Our target is a type II toxin-antitoxin system death-on-curing family toxin from a Candidatus Aenigmatarchaeota archaeon.

Here is its sequence: MTSHLTFENILELNRVLINQFGDGPAEIKDIGTLEFIIDKASMAKDIYREAAILLYEINTKHPFWGGNKRTAFEAAKIFLRSNNIKIKIDYDEALKFINKMASGKITYQKTLEWIKEIVVK

And here is the starting nanobody, numbered sequentially along the chain: QVQLVESGGGSVQAGGSLRLSCAASGTISSFYRVGWFRQAPGKEREGVAALYPGIGFAYYADSVKGRFTVSLDNAKNTVYLQMNSLKPEDTALYYCAAPDRDAFGLVDDDDFDYWGQGTQVTVSA

Every structure and binding outcome we discuss is a computational estimate, and none has been measured.

## Variant 1: Y59K and G105H

Should Y59K and G105H be adopted, the target is predicted to be held far more weakly than by the starting design. The nanobody's Y59, in CDR2, rests against target R81 and S82, while its G105, in CDR3, grazes target E74. A lysine beside that arginine may be repelled, but the variant has no reliable pose, and we cannot separate the two changes.

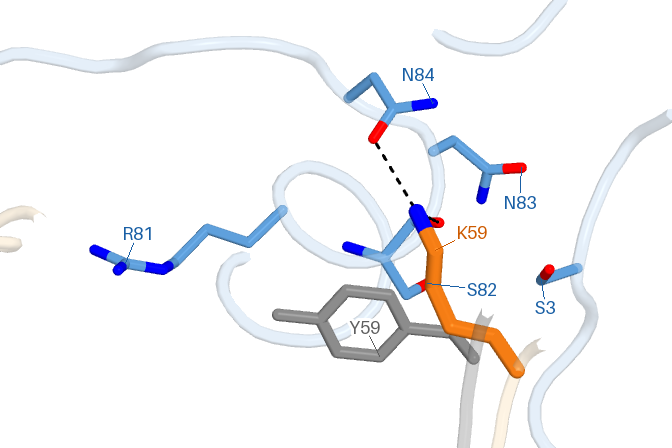
Y59K near target R81 and S82, with the old side chain gray, the new one orange and target residues blue. Throughout, dashed lines are the polar contacts of just the one model drawn; the description keeps to bonds found in a majority of the models.

## Variant 2: F57P, Y59T and D110W

With F57P, Y59T and D110W, predicted binding falls far short of the starting design's. In CDR2, F57 lies against target L5, N9, I78 and S82, and in CDR3, D110 forms a salt bridge with target R81. We give up two aromatic rings and a favorable charge together, and no convincing pose emerges.

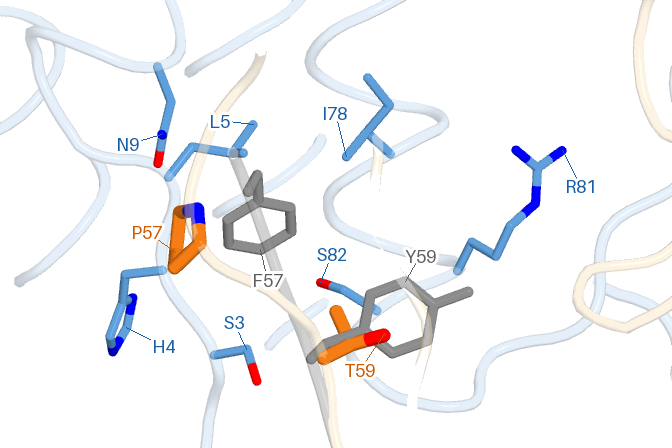
F57P and Y59T laid onto the earlier pose, near target L5, I78, R81 and S82.

## Variant 3: F57Y and Y59E

What F57Y and Y59E do, basically, is sharply reduce predicted binding. You might expect glutamate to suit target R81, but it sacrifices the ring that lay there, and the new hydroxyl at 57 may fit poorly near target L5 and I78. Without a dependable pose, those remain guesses.

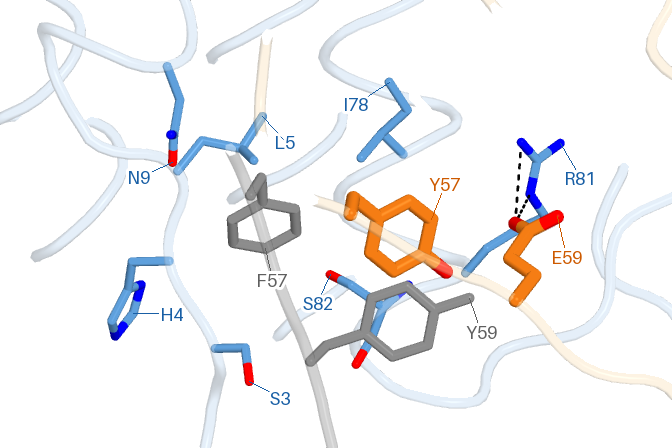
F57Y and Y59E near target L5, N9, I78 and R81.

## Variant 4: Y59T and A103N

So, the Y59T and A103N variant versus the starting design: the variant is predicted to bind far more weakly. Threonine probably cannot cover target R81 and S82 as tyrosine does, while A103 in CDR3 has only a glancing contact with target Q20 to lose. The new pose is too uncertain to assign blame.

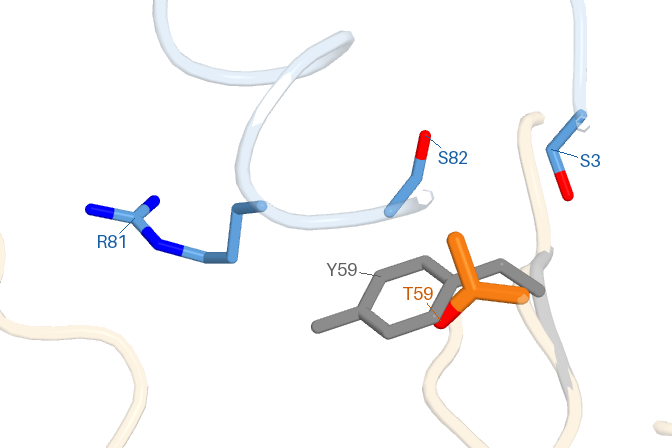
Y59T laid onto the earlier pose, beside target S3, R81 and S82.

## Variant 5: D100A and L106G

Should we adopt D100A and L106G, both in CDR3, the target is expected to be held more tightly. Position 106 trades leucine's contact with target F21 for a backbone hydrogen bond to target K77, perhaps because glycine lets the loop bend closer. Position 100 has no lasting contact before or after, and the nanobody's F57 picks up target H4. We carry both changes forward.

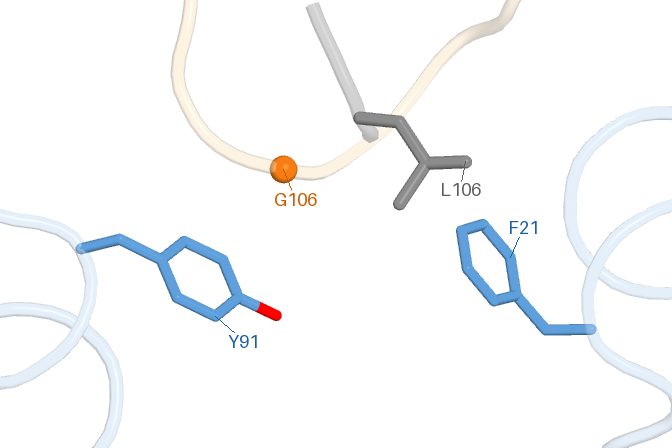
L106G with target F21 and Y91.

## Variant 6: A103S, F104L and G106L

The A103S, F104L and G106L variant's computed binding badly underperforms the best design so far. F104 in CDR3 lies against target L13, V16, E74 and I78, with a backbone hydrogen bond to Q20, whereas L104 finds no stable partner. The pose shifts: S103 skims target F21 and R70, and the restored L106 loses the bond to target K77, settling around F73, A94 and L95. Hydrogen bonds from the nanobody's Y32 to target R81 and from its I55 to target N9 also go. Apparently the new packing cannot pay for those losses.

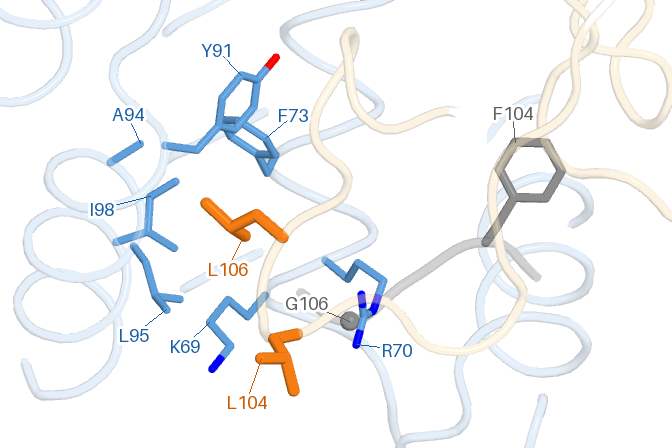
G106L and F104L near target F73, Y91 and L95, with the old binder laid onto the new pose.

## Variant 7: G56R, D102A and V107S

What G56R, D102A and V107S do is boost predicted binding. In CDR2, position 56 only brushes target N9, before and after. In CDR3, A102 comes just within reach of target Q20, and S107 loosens valine's contact with target Y91. The nanobody's Y59 regains its packing against target R81, but these small differences don't really explain the gain. We keep all three changes.

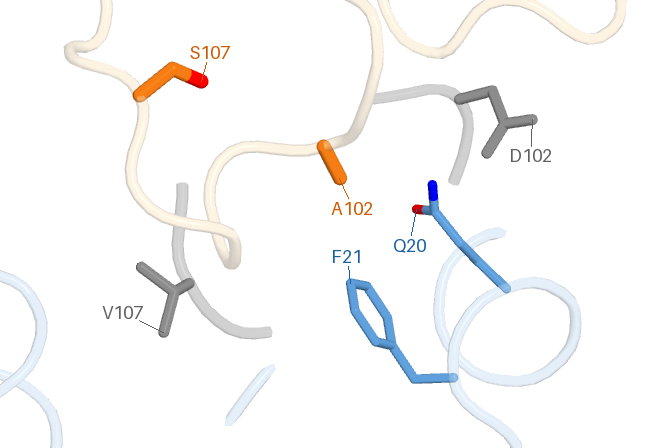
V107S and D102A with target Q20 and F21, the old binder laid onto the new pose.

## Variant 8: Y52V, Y59F and S107R

So, Y52V, Y59F and S107R versus the best design so far: modelled binding is much weaker. Y52, in CDR2, leans on target I78 and hydrogen bonds to R81; valine scarcely reaches I78 and has no hydroxyl to offer. F59 keeps target S82 but lets go of R81. The nanobody gains packing through R107 on target Y91 and Y32 on target I78, which seems too little to offset the looser grip on R81.

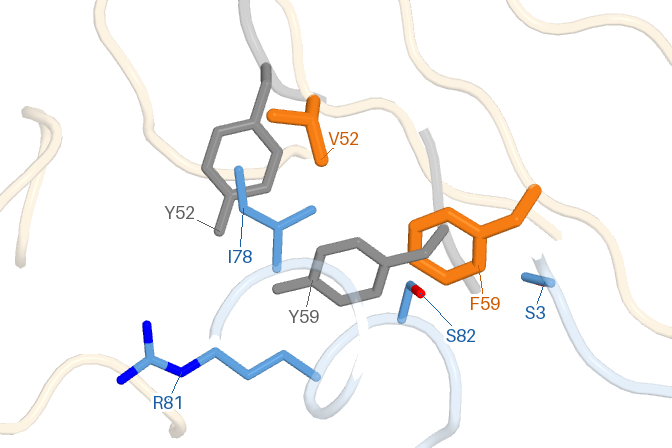
Y59F and Y52V near target I78, R81 and S82.

## Variant 9: Y52N and F57W

Should Y52N and F57W go in, the predicted hold on the target becomes far weaker. Both original rings meet target I78. Asparagine may leave a gap there and tryptophan may crowd its neighbors, though the variant cannot be placed well enough to check.

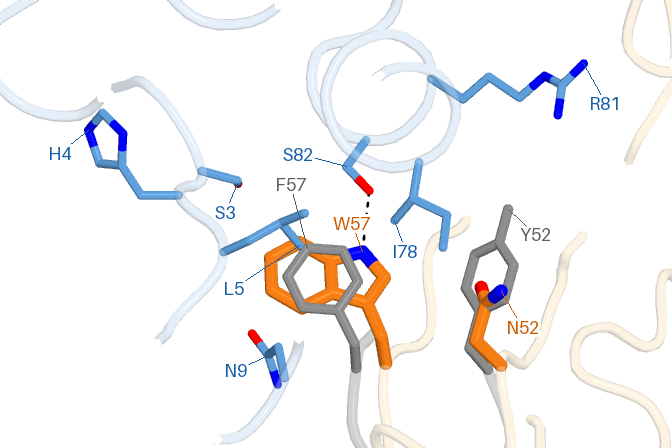
F57W and Y52N near target L5, N9, I78 and R81.

## Variant 10: R33V and A102S

The R33V and A102S variant's predicted binding underperforms the best design so far. R33, in CDR1, sits close to target R81, so removing a like charge sounds helpful. But the two arginines also pack together, and valine loses that contact, which may matter more. Meanwhile S102 gives up a faint touch on target Q20, and the nanobody's R56 gains a salt bridge to target E12 without rescuing the variant.

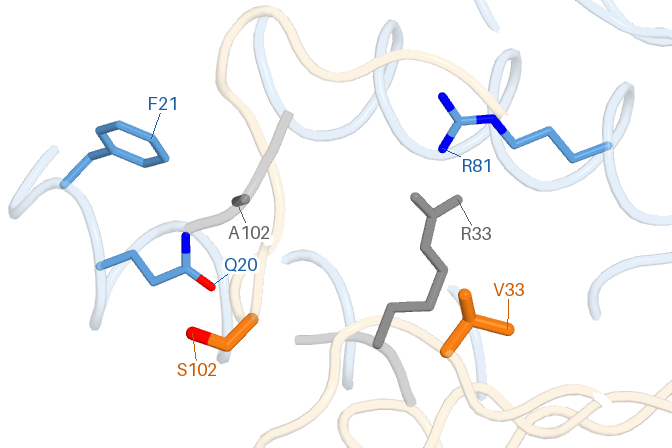
R33V and A102S with target Q20, F21 and R81.

## Variant 11: Y59D and A103V

What Y59D and A103V do, basically, is cut predicted binding severely, leaving no trustworthy pose. Valine adds bulk where alanine just reaches target E74, and aspartate removes the ring lying on target R81 and S82. As with glutamate earlier, an opposite charge may be a poor substitute for that ring.

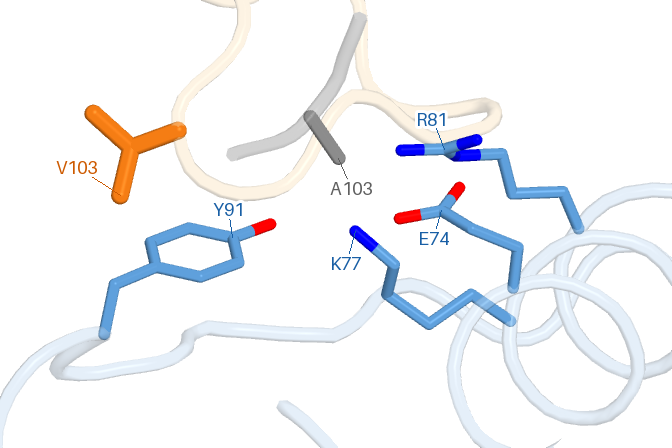
A103V laid onto the earlier pose, near target E74, K77, R81 and Y91.

## Variant 12: Y52R and F104Y

So, Y52R and F104Y versus the best design so far: the variant is computed to bind far more weakly. Arginine brings a positive charge to where tyrosine hydrogen bonds with target R81. The nanobody's F104, which by now sits against target R70 and F73, acquires a hydroxyl that could be costly to bury. Either might hurt, and the new contacts cannot be read reliably.

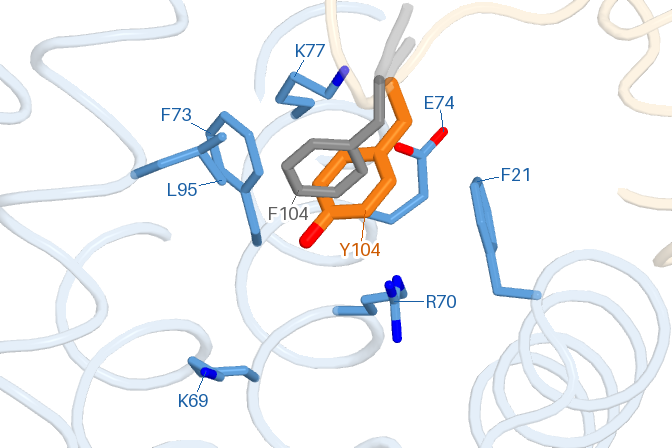
F104Y near target R70, F73, E74 and K77.

## Variant 13: P99Q and F104L

Should P99Q and F104L be adopted, the target is predicted to be held far more tightly. The pose shifts, and position 104 moves from target R70 and F73 to a hydrophobic patch of F73, Y91, A94 and L95, a natural home for leucine. The nanobody's R101 now meets target Q20, and its A102 gains a backbone hydrogen bond to Q20 and packing against target E74.

Remember that F104L also appears in variant 6, where it finds no partner, so its value seems to depend on the surrounding loop. Position 99 makes no lasting contact either way, but losing proline may let CDR3 rearrange. Both changes go forward.

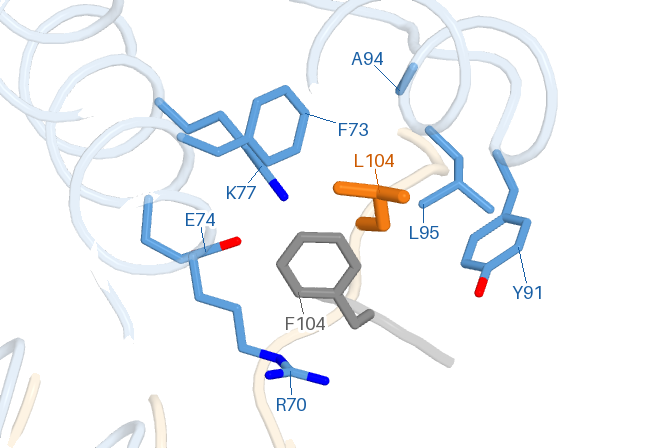
F104L among target R70, F73, Y91, A94 and L95.

## Variant 14: Y52N, R101Y and L104I

With Y52N, R101Y and L104I, modelled binding trails the best design so far. N52 loses the hydrogen bond to target R81 and most of the contact with I78. Y101 still rests on target Q20 but drops the bond to its backbone, although the nanobody's A100 gains a backbone bond to Q20. I104 keeps target F73 and Y91 while missing A94 and L95, suggesting that side chain shape matters here.

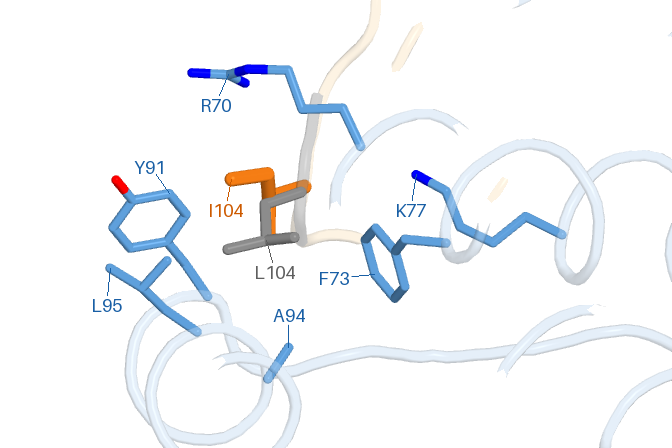
L104I beside target F73, Y91, A94 and L95.

## Variant 15: R33L and Y59Q

What R33L and Y59Q do is reduce predicted binding. L33 loses touch with the target, Q59 retains only target S82, and even the nanobody's unchanged Y52 loses its hydrogen bond. All these losses involve target R81, which suggests that these residues hold it cooperatively.

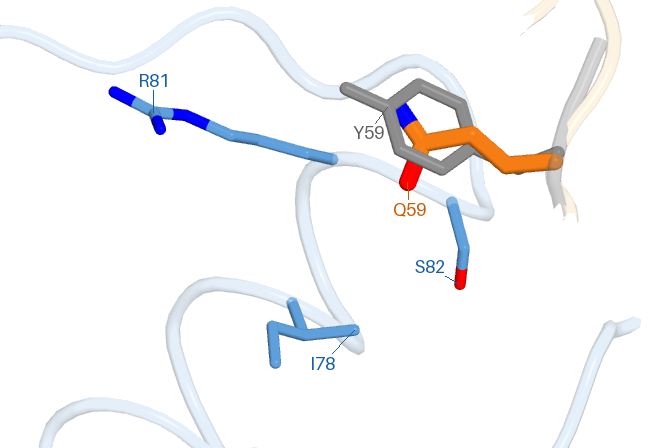
Y59Q near target I78, R81 and S82.

## Variant 16: Y52G and R56N

So, Y52G and R56N versus the best design so far: expected binding is far weaker. Glycine gives up tyrosine's contacts with target I78 and R81 entirely. Position 56 loses only a light touch on target E12, and the nanobody's A100 gains a backbone bond to target Q20. The missing tyrosine looks the likelier cause.

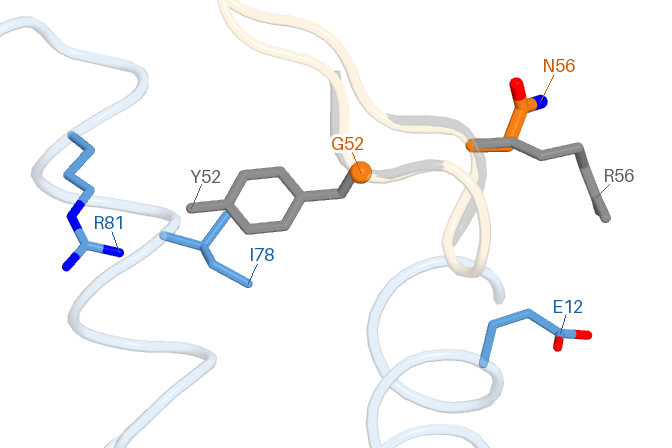
Y52G and R56N with target E12, I78 and R81.

## Variant 17: F57Q, Y59W and L104W

Should we adopt F57Q, Y59W and L104W, the target is predicted to be held more weakly. Yet W59 adds hydrogen bonds to target N84 and the R81 backbone, and W104 extends to target K69, R70 and I98. Other gains include a salt bridge from the nanobody's R56 to target E12. Against that, Q57 exchanges its ring's packing for a hydrogen bond to target S82, and the nanobody's Y60 loses a backbone bond to N84. Uncovering target L5 and I78 may outweigh the additions.

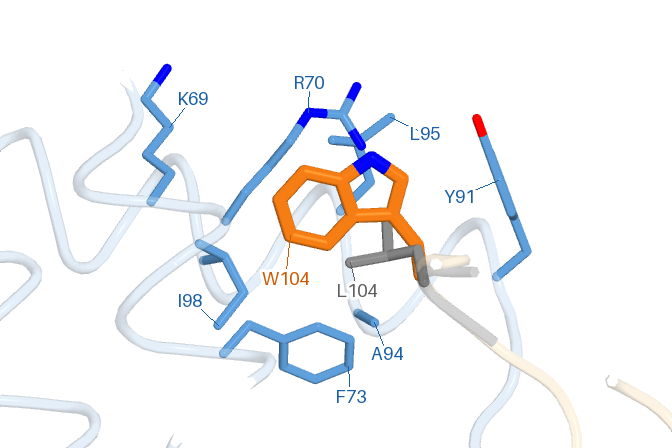
L104W among target K69, R70, F73, Y91, L95 and I98.

## What this target wants

The best design overall is variant 13, predicted to bind far better than the start. It carries G56R, P99Q, D100A, D102A, F104L, L106G and V107S.

Here is its sequence: QVQLVESGGGSVQAGGSLRLSCAASGTISSFYRVGWFRQAPGKEREGVAALYPGIRFAYYADSVKGRFTVSLDNAKNTVYLQMNSLKPEDTALYYCAAQARAALGGSDDDDFDYWGQGTQVTVSA

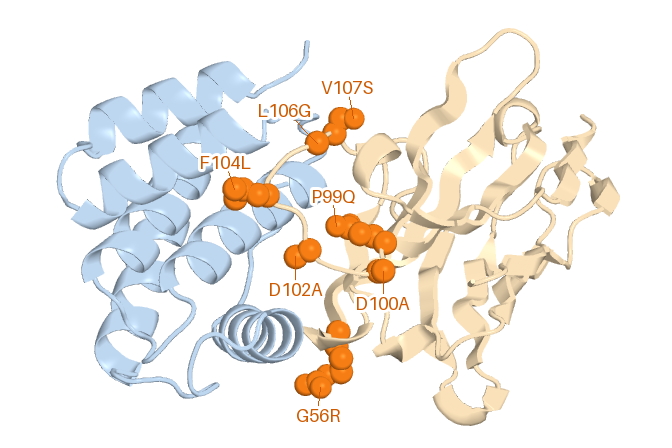
The whole final complex, with the target pale blue, the binder pale orange and side chains that differ from the start as orange spheres.

The predictions favor keeping the aromatic face of CDR2: F57 over target L5 and I78, Y52 against target I78 and bonded to R81, and Y59 along target R81 and S82. Every variant that alters one of these fares worse, although none is changed alone. Target R81 also packs with the nanobody's R33 and forms salt bridges with its D108 and D111. Nearby, the nanobody's Y32 covers target L13 and V16 and bonds to E74, while its I55 meets target N9, E12 and L13.

In CDR3, the predictions favor leucine at 104 on target F73, Y91, A94 and L95, in a loop that also carries Q99. Small residues around it seem to let the backbone approach: A102 bonds to target Q20, A103 to target K77, and G106 to target I89.

They argue against trading the CDR2 rings for small, polar or charged side chains, and against removing R33 merely because it faces a like charge. Added contacts alone are no assurance of better predicted binding; the favored designs adjust CDR3 while preserving the packing around target I78 and R81.